Client: The site on this target, the plasmid maintenance system killer protein from Alphaproteobacteria bacterium 41-28, mixes lysines, an arginine and histidines with small polar groups and a few nonpolar side chains. How does an antibody Fv make up for the water it strips from such a surface?

The target is: MKKEQPRKKEDTPSKDTEGKLKSFSSKETETIWTLRDADAYEGKALELLDLLNNTQSMHHLRTMTLPGTQLEKLKGDRKGQVSLRVIGPYRLCFNWTPGVGATNIEIVDYHR

The starting Fv is: VH: EVQLVESGGGLVQPGGSLRLSCAASGFTISEYVSSWVRQAPGKGLEWVASIWIQAGIIDYADSVKGRFTISADTSKNTAYLQMNSLRAEDTAVYYCARMDTDEEVFDLWGQGTLVTVSS VL: DIQMTQSPSSLSASVGDRVTITCRASQDIGHSLAWYQQKPGKAPKLLIYSGDDLQSGVPSRFSGSGSGTDFTLTISSLQPEDFATYYCQQYRNVLLTFGQGTKVEIK

Co-folded model of the target and the binder:
């Protein structure tokens, strides 16, 4: 989508307390989810957050995302976290607890 | 306590059909991905097909697409592999395995059932 | 399809030896790699997942390492019960593939 006509504003839904997005570790990421009125970068992030909010498991998430999304289980300093590619070097990172959902959700500039 | 038991293997002629069953006990198959992995005599492991009932997702290896159909019956806690148009190269021990939907690895395997495709 | 190539195809080693088996993926699979052990006449058994995570109940002499395209399974001190064939398997996508196997024989 190019263009630039501003997207029509949708009523921003309240956070879904029944969904799988349980907590955010960055205000930027939480703001993207809450406002839901975003440019192309924020639009891709919101798409991934919507998918994550509705996933039942990591395998479910893998089947719902395109191959370019590069779902990865992280190691080192981020062991226990999972990442999805947003755009360029930016990754949506989170912890996943089976039966509960995603916590510590943030978008980071992941250079590699 | 938890286990998978395959059945239905046997000798069949090329072009024939055979249906394998994988009965699960100690857990509910709808909570996992059910898969078939085969091993030809003296050879390595080859994934064949997977079914995830809750998500309505089925995947096949290219070598069996169009000939094999994986299915499941939650009321019997059993997965099935319908094998049609069998070929000699389908001769193998067929293992049933389950995949945890979060770790995505095969953490439980049956003991296998032998399928021999021969004149 | 992601091809998985193991090396060596077979090896012989003595009890107590350090054994190293390698697995190479034809494309970047991140950490989505598992190792299985299979003894003759038995089903495979999961040893390692996510490249380096040890499955519950597996002895600590087994370890995994690597990421991307190159992975290693190490047995730090080979025991008599470790003679078996070892397989790597990628699960980066839904089309799962295994390496061809590495047979470990005890001298």
């Amino acid at each position: 989508m190019k263009k630039e006509q501003p997207r029509k504003k949708e009523d921003t839904p309240s956070k879904d307390t029944e969904g799988k997005l349980k907590s955010f570790s960055s205000k930027e990421t939480e703001t993207i989810w809450t406002l839901r009125d975003a440019d192309a970068y924020e639009g891709k992030a919101l798409e991934l957050l919507d998918l994550l909010n509705n996933t039942q498991s990591m395998h479910h998430l893998r089947t719902m995302t395109l191959p370019g999304t590069q779902l990865e289980k992280l190691k080192g300093d981020r062991k226990g976290q999972v990442s999805l590619r947003v755009i360029g070097p930016y990754r949506l990172c989170f912890n996943w607890t089976p039966g509960v959902g995603a916590t510590n959700i943030e978008i980071v500039d992941y250079h590699r | 306590e938890v286990q998978l038991v395959e059945s239905g293997g046997g000798l069949v002629q090329p072009g024939g059909s055979l249906r394998l069953s994988c009965a699960a006990s100690g857990f509910t198959i709808s909570e996992y991905v059910s898969s078939w992995v085969r091993q030809a005599p003296g050879k390595g492991l080859e994934w064949v097909a997977s079914i995830w009932i809750q998500a309505g997702i089925i995947d096949y290896a290219d070598s069996v697409k169009g000939r094999f159909t994986i299915s499941a019956d939650t009321s019997k806690n059993t997965a099935y592999l319908q094998m049609n148009s069998l070929r000699a190269e389908d001769t193998a021990v067929y293992y049933c395995a389950r995949m945890d939907t979060d770790e995505e690895v095969f953490d439980l395997w049956g003991q296998g059932t032998l399928v021999t495709v021969s004149s | 399809d992601i091809q998985m190539t193991q090396s060596p195809s077979s090896l012989s080693a003595s009890v107590g030896d350090r054994v190293t088996i390698t697995c190479r993926a034809s494309q970047d699979i991140g950490h989505s790699l598992a190792w299985y052990q299979q003894k003759p006449g038995k089903a495979p058994k999961l040893l390692i997942y996510s490249g380096d995570d040890l499955q519950s109940g597996v002895p600590s002499r087994f370890s995994g390492s690597g990421s991307g395209t190159d992975f290693t399974l190490t047995i730090s001190s080979l025991q008599p019960e470790d003679f078996a064939t070892y397989y790597c398997q990628q699960y980066r996508n839904v089309l799962l593939t295994f390496g061809q196997g590495t047979k470990v024989e005890i001298k």

Consultant: It has to supply matching charges, hydrogen bonds and shape. Every structure and binding change discussed here comes from a computer model's assessment of predicted interfaces, not from measurement. Binder residues are marked HC or LC for heavy or light chain, unmarked residues are the target's, and numbering is sequential along each chain.

Client: The first trial is HC I to M at position 57, where isoleucine rests against T63. What happens?

Consultant: Predicted binding is essentially unchanged. Methionine also meets T63, so either nonpolar side chain seems to serve. The starting design remains the parent sequence, the best so far, on which each trial builds.

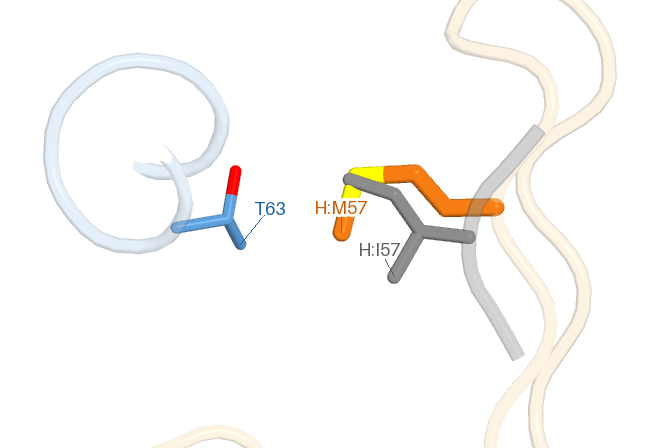
HC I to M at position 57 is shown beside T63, with the old side chain gray, the new one orange and target residues blue. In every panel, a dashed line is a polar contact in that particular model; only those that persist from model to model count as bonds in the text.

Client: Next come LC H to R at position 31 and LC D to E at position 53. The histidine touches K75 and hydrogen-bonds to the K73 backbone, while the aspartate forms salt bridges with K75 and K79.

Consultant: Predicted binding is greatly reduced, and no reliable complex emerges. Arginine may be repelled by the lysines, or the longer glutamate may misplace its charge; the pair doesn't tell us which.

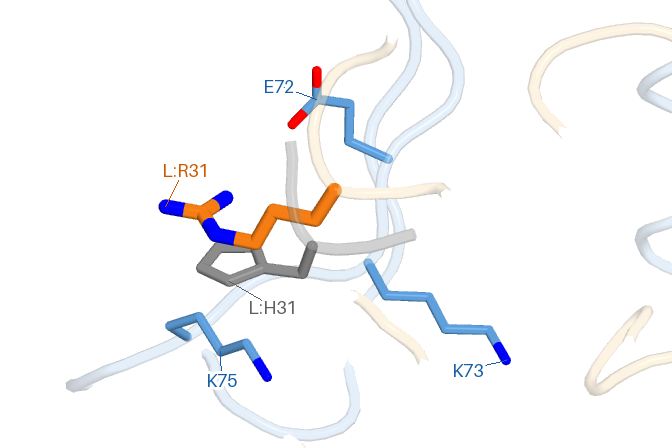
LC H to R at position 31 is shown with target E72, K73 and K75.

Client: What about HC E to I at position 104 with LC Y to R at position 91? The glutamate hydrogen-bonds to H59 and pairs with R62, which the tyrosine only grazes.

Consultant: Here predicted binding is sharply reduced, with no trustworthy placement of the Fv. Removing an acid and adding a base near R62 probably spoils the charge match, though neither substitution can be blamed alone.

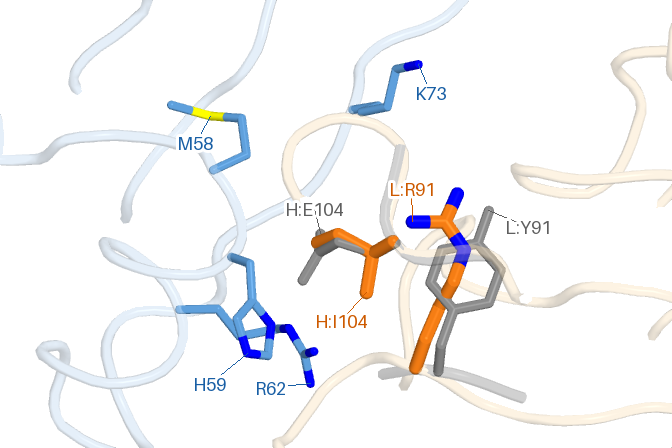
HC E to I at position 104 and LC Y to R at position 91 appear with target M58, H59, R62 and K73.

Client: Now take HC D to Y at position 102 with LC N to G at position 93. The aspartate lies against S57 and P98 and hydrogen-bonds to W96 and the M58 backbone, while its own backbone bonds to K73. The asparagine just brushes R62.

Consultant: The pair leaves predicted binding greatly reduced and the new contacts uncertain. The aspartate has far more to lose, making its bulky replacement the likelier cause, but glycine could also loosen its loop.

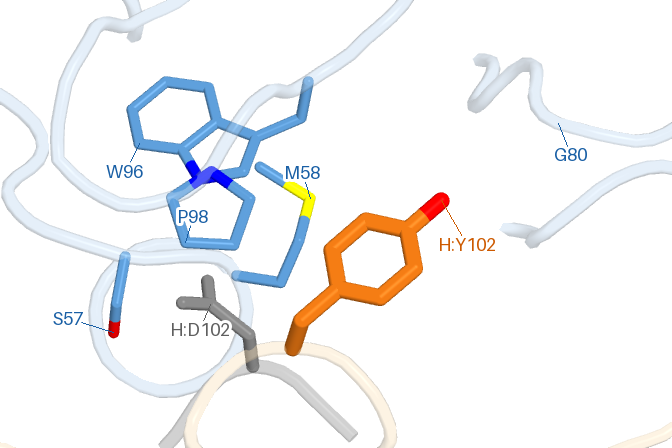
HC D to Y at position 102 is shown with target S57, M58, G80, W96 and P98.

Client: And HC D to S at position 102 alone, starting from those same contacts?

Consultant: Predicted binding is again greatly reduced, without a dependable structure. Since a small residue also fares badly, bulk is not the whole explanation. The bonds to W96 and M58 probably depend on the carboxylate.

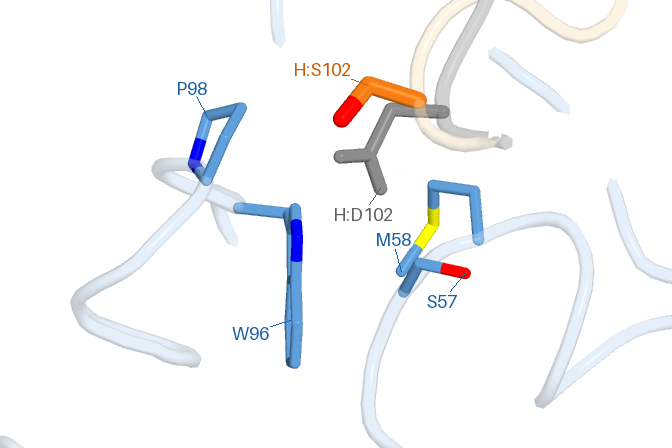
HC D to S at position 102 is shown with target S57, M58, W96 and P98.

Client: Another trial combines HC T to P at position 101 with LC R to N at position 92. The threonine's backbone bonds to S57 and the H59 backbone. The arginine pairs with E72 and bonds to the L71 backbone, and its own backbone bonds to R62.

Consultant: Predicted binding is improved, and both substitutions enter the parent sequence. HC P101 keeps both backbone bonds, whereas LC N92 keeps only the one to R62. HC W52 also shifts from H59 and H60 to Q56 and S57. Proline may hold the loop in its bound shape, but this trial cannot divide the credit.

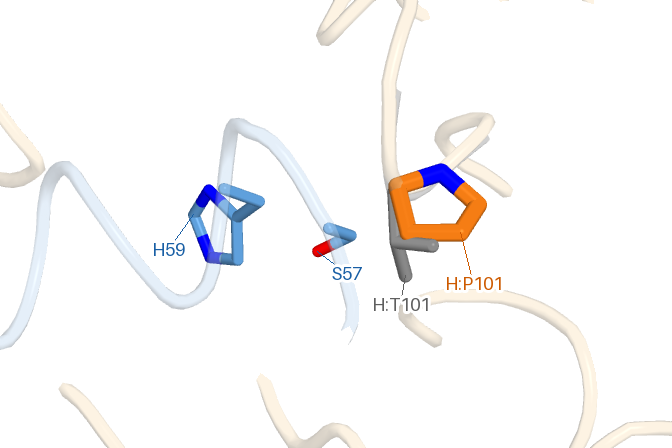
HC T to P at position 101 appears beside target S57 and H59.

Client: What does LC G to A at position 51 do? The glycine has no lasting contact with the target.

Consultant: It leaves predicted binding about the same and is not kept. Alanine makes no steady contact either, so its methyl group apparently has little to act on.

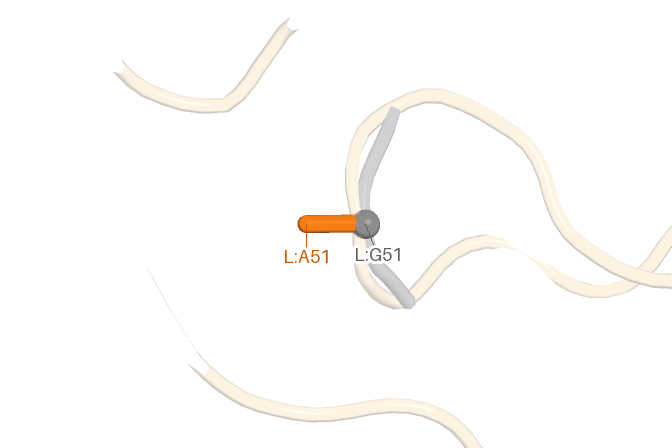
LC G to A at position 51 is shown, with no target residue near enough to draw.

Client: Consider HC V to I at position 33 and HC A to V at position 55, which touch H59 and H60 respectively.

Consultant: Predicted binding is practically unchanged, so the parent sequence stands. Both contacts persist and HC V55 also reaches Q56, but LC contacts with R62 and T63 drop away, perhaps offsetting that gain.

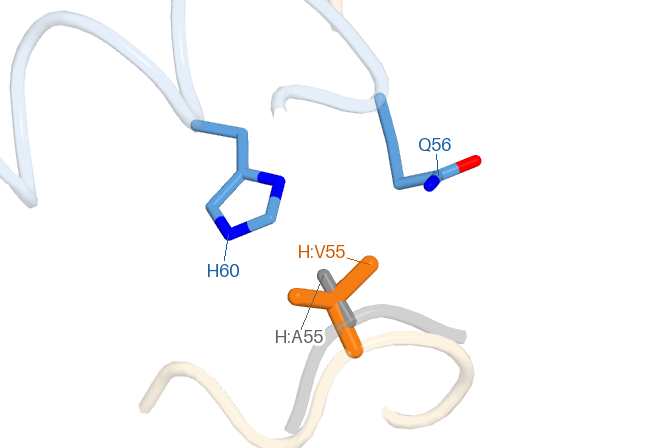
HC A to V at position 55 is shown with target Q56 and H60.

Client: How about HC D to K at position 102, replacing the aspartate that bonds to W96 and M58?

Consultant: Predicted binding is severely reduced, and the Fv has no convincing placement. Lysine's side chain cannot accept those hydrogen bonds and brings positive charge to a basic site, which fits a need for the carboxylate.

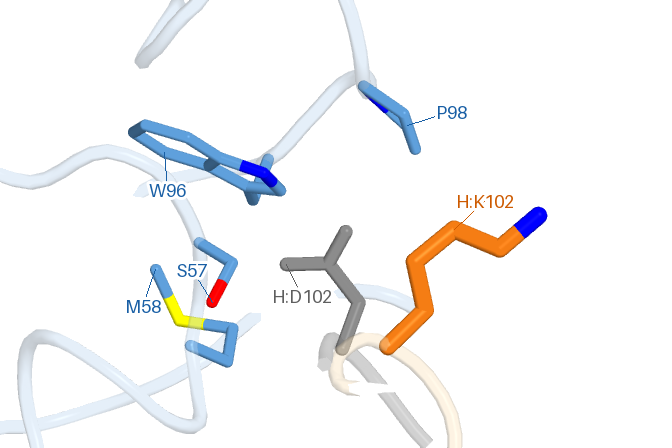
HC D to K at position 102 appears with target S57, M58, W96 and P98.

Client: Then there is LC V to N at position 94, where valine leans on R62 and T63.

Consultant: Predicted binding is roughly unchanged, and valine stays. Asparagine hydrogen-bonds to T63, while the LC Y91 backbone loses a bond to R62. It looks like an even trade.

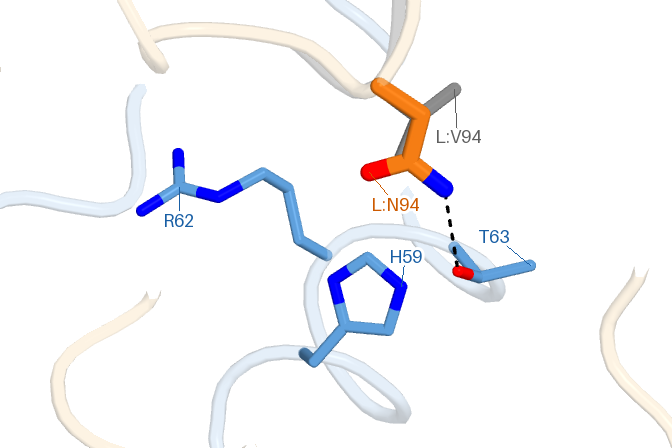
LC V to N at position 94 is shown with target H59, R62 and T63.

Client: What follows from LC S to W at position 32? The serine scarcely reaches R62.

Consultant: Predicted binding is reduced, so serine is retained. Tryptophan lies against R62, E72 and K73 and bonds to the L71 backbone, but HC D102 loses its backbone bond to K73 and HC W52 leaves Q56. The large ring may disturb its neighbors more than its own contacts repay.

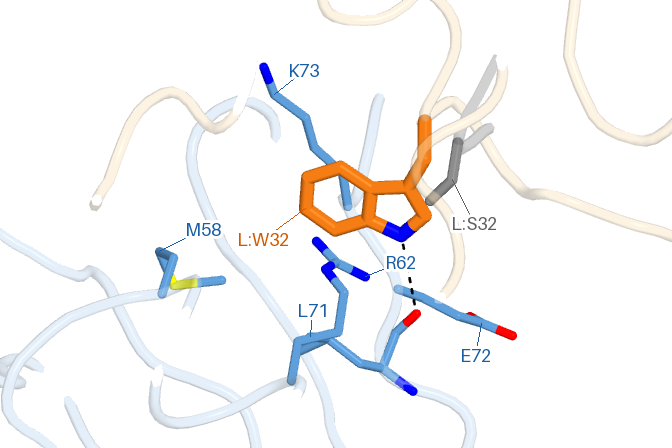
LC S to W at position 32 appears with target M58, R62, L71, E72 and K73.

Client: And HC W to Y at position 52? In the parent sequence, this tryptophan touches Q56 and S57.

Consultant: With tyrosine, predicted binding is improved, and the substitution is carried forward. It hydrogen-bonds to S57 and sits against S57, H59 and H60. Meanwhile K73 gains a salt bridge with HC E104 and a bond to the HC E103 backbone. The smaller ring probably fits better beside the histidines while offering serine a polar partner.

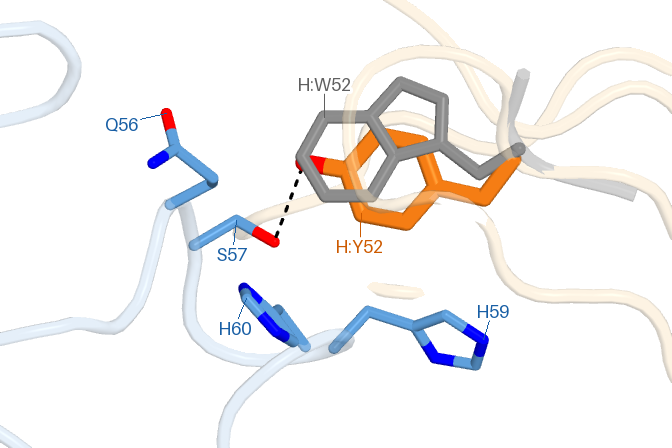
HC W to Y at position 52 is shown with target Q56, S57, H59 and H60.

Client: LC N to R at position 92 restores the original residue, where asparagine has just its backbone bond to R62. What is the result?

Consultant: Predicted binding is nearly unchanged, and asparagine remains. Arginine recovers its links to L71 and E72, but those contacts bring no clear benefit. This suggests that HC P101 drives the earlier paired gain, although the background now differs.

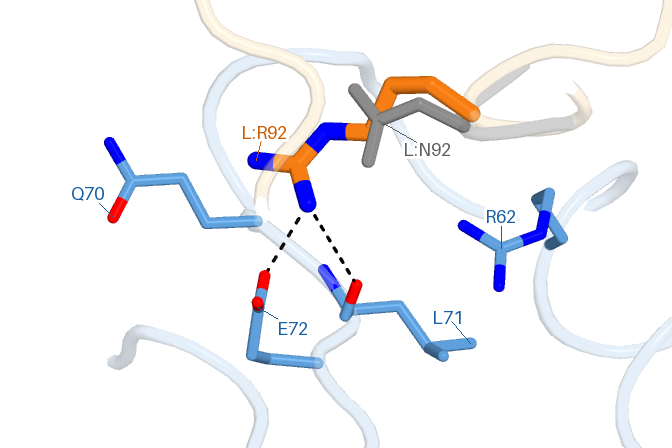
LC N to R at position 92 appears with target R62, Q70, L71 and E72.

Client: Suppose that same substitution comes with LC H to Y at position 31, where histidine touches K75.

Consultant: Predicted binding again stays about level, and neither is adopted. Tyrosine keeps the K75 contact, arginine pairs with E72, and K73 switches its salt bridge from HC E104 to HC E103. Either ring seems adequate against K75.

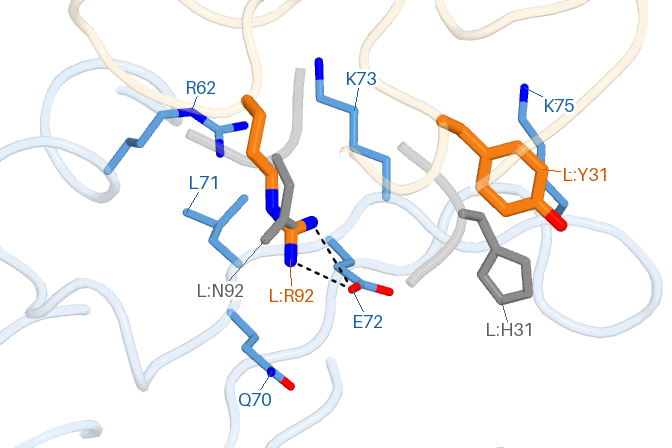
LC N to R at position 92 and LC H to Y at position 31 appear with target R62, Q70, L71, E72, K73 and K75.

Client: What of HC D to K at position 102 with LC D to P at position 52? The first aspartate bonds to W96 and M58, and the second pairs with K75.

Consultant: Predicted binding is greatly reduced, with no reliable structure to inspect. The lysine alone already causes a large loss, so the proline's effect cannot be read.

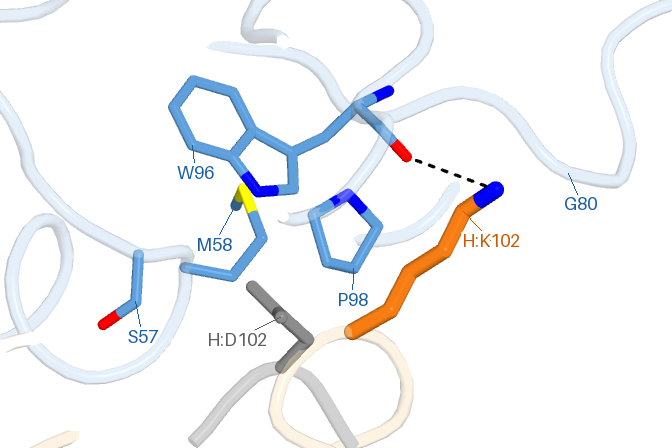
HC D to K at position 102 is shown with target S57, M58, G80, W96 and P98.

Client: And HC E to D at position 31, where glutamate makes no consistent target contact?

Consultant: Predicted binding is effectively unchanged, so glutamate stays. Aspartate also finds no steady partner, which is probably why shortening the acid matters little.

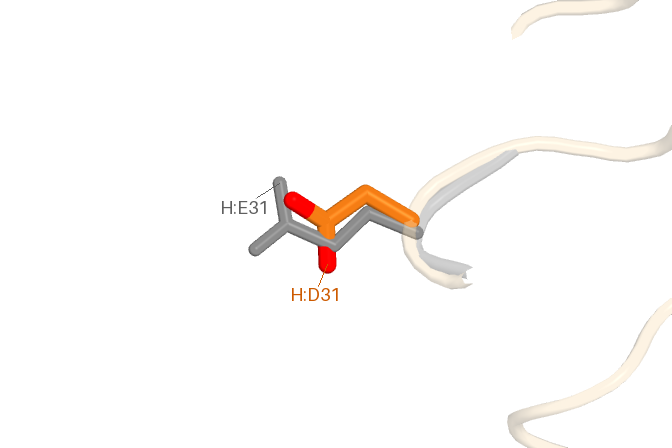
HC E to D at position 31 is shown, with no target residue within drawing range.

Client: Which design comes out best overall?

Consultant: The one carrying HC T to P at position 101, LC R to N at position 92 and HC W to Y at position 52. Its predicted binding is greatly improved over the start, and its interface is modelled with confidence.

Its sequence is: VH: EVQLVESGGGLVQPGGSLRLSCAASGFTISEYVSSWVRQAPGKGLEWVASIYIQAGIIDYADSVKGRFTISADTSKNTAYLQMNSLRAEDTAVYYCARMDPDEEVFDLWGQGTLVTVSS VL: DIQMTQSPSSLSASVGDRVTITCRASQDIGHSLAWYQQKPGKAPKLLIYSGDDLQSGVPSRFSGSGSGTDFTLTISSLQPEDFATYYCQQYNNVLLTFGQGTKVEIK

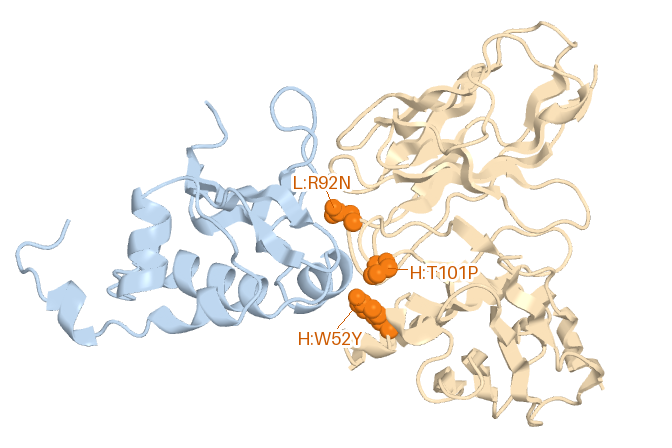
The final complex is shown with the target pale blue, the binder pale orange and side chains that differ from the start as orange spheres.

Client: So what does this target want from a binder?

Consultant: Above all, the predictions favor aspartate at HC 102, facing W96 and the M58 backbone; every replacement tried fares far worse. They also favor designs that keep acids opposite the basic residues: HC E104 at R62 and K73, LC D52 at K75, and LC D53 at K75 and K79. That evidence is weaker, since those acids change only in paired substitutions.

Around S57, H59 and H60, they favor tyrosine at HC 52 and probably proline at HC 101, and they tolerate modest nonpolar swaps at HC 33, 55 and 57. LC 92 accepts asparagine or arginine. They argue against tryptophan at LC 32, suggest caution with added positive charge near the target's bases, and give little reason to chase extra contacts that displace existing ones.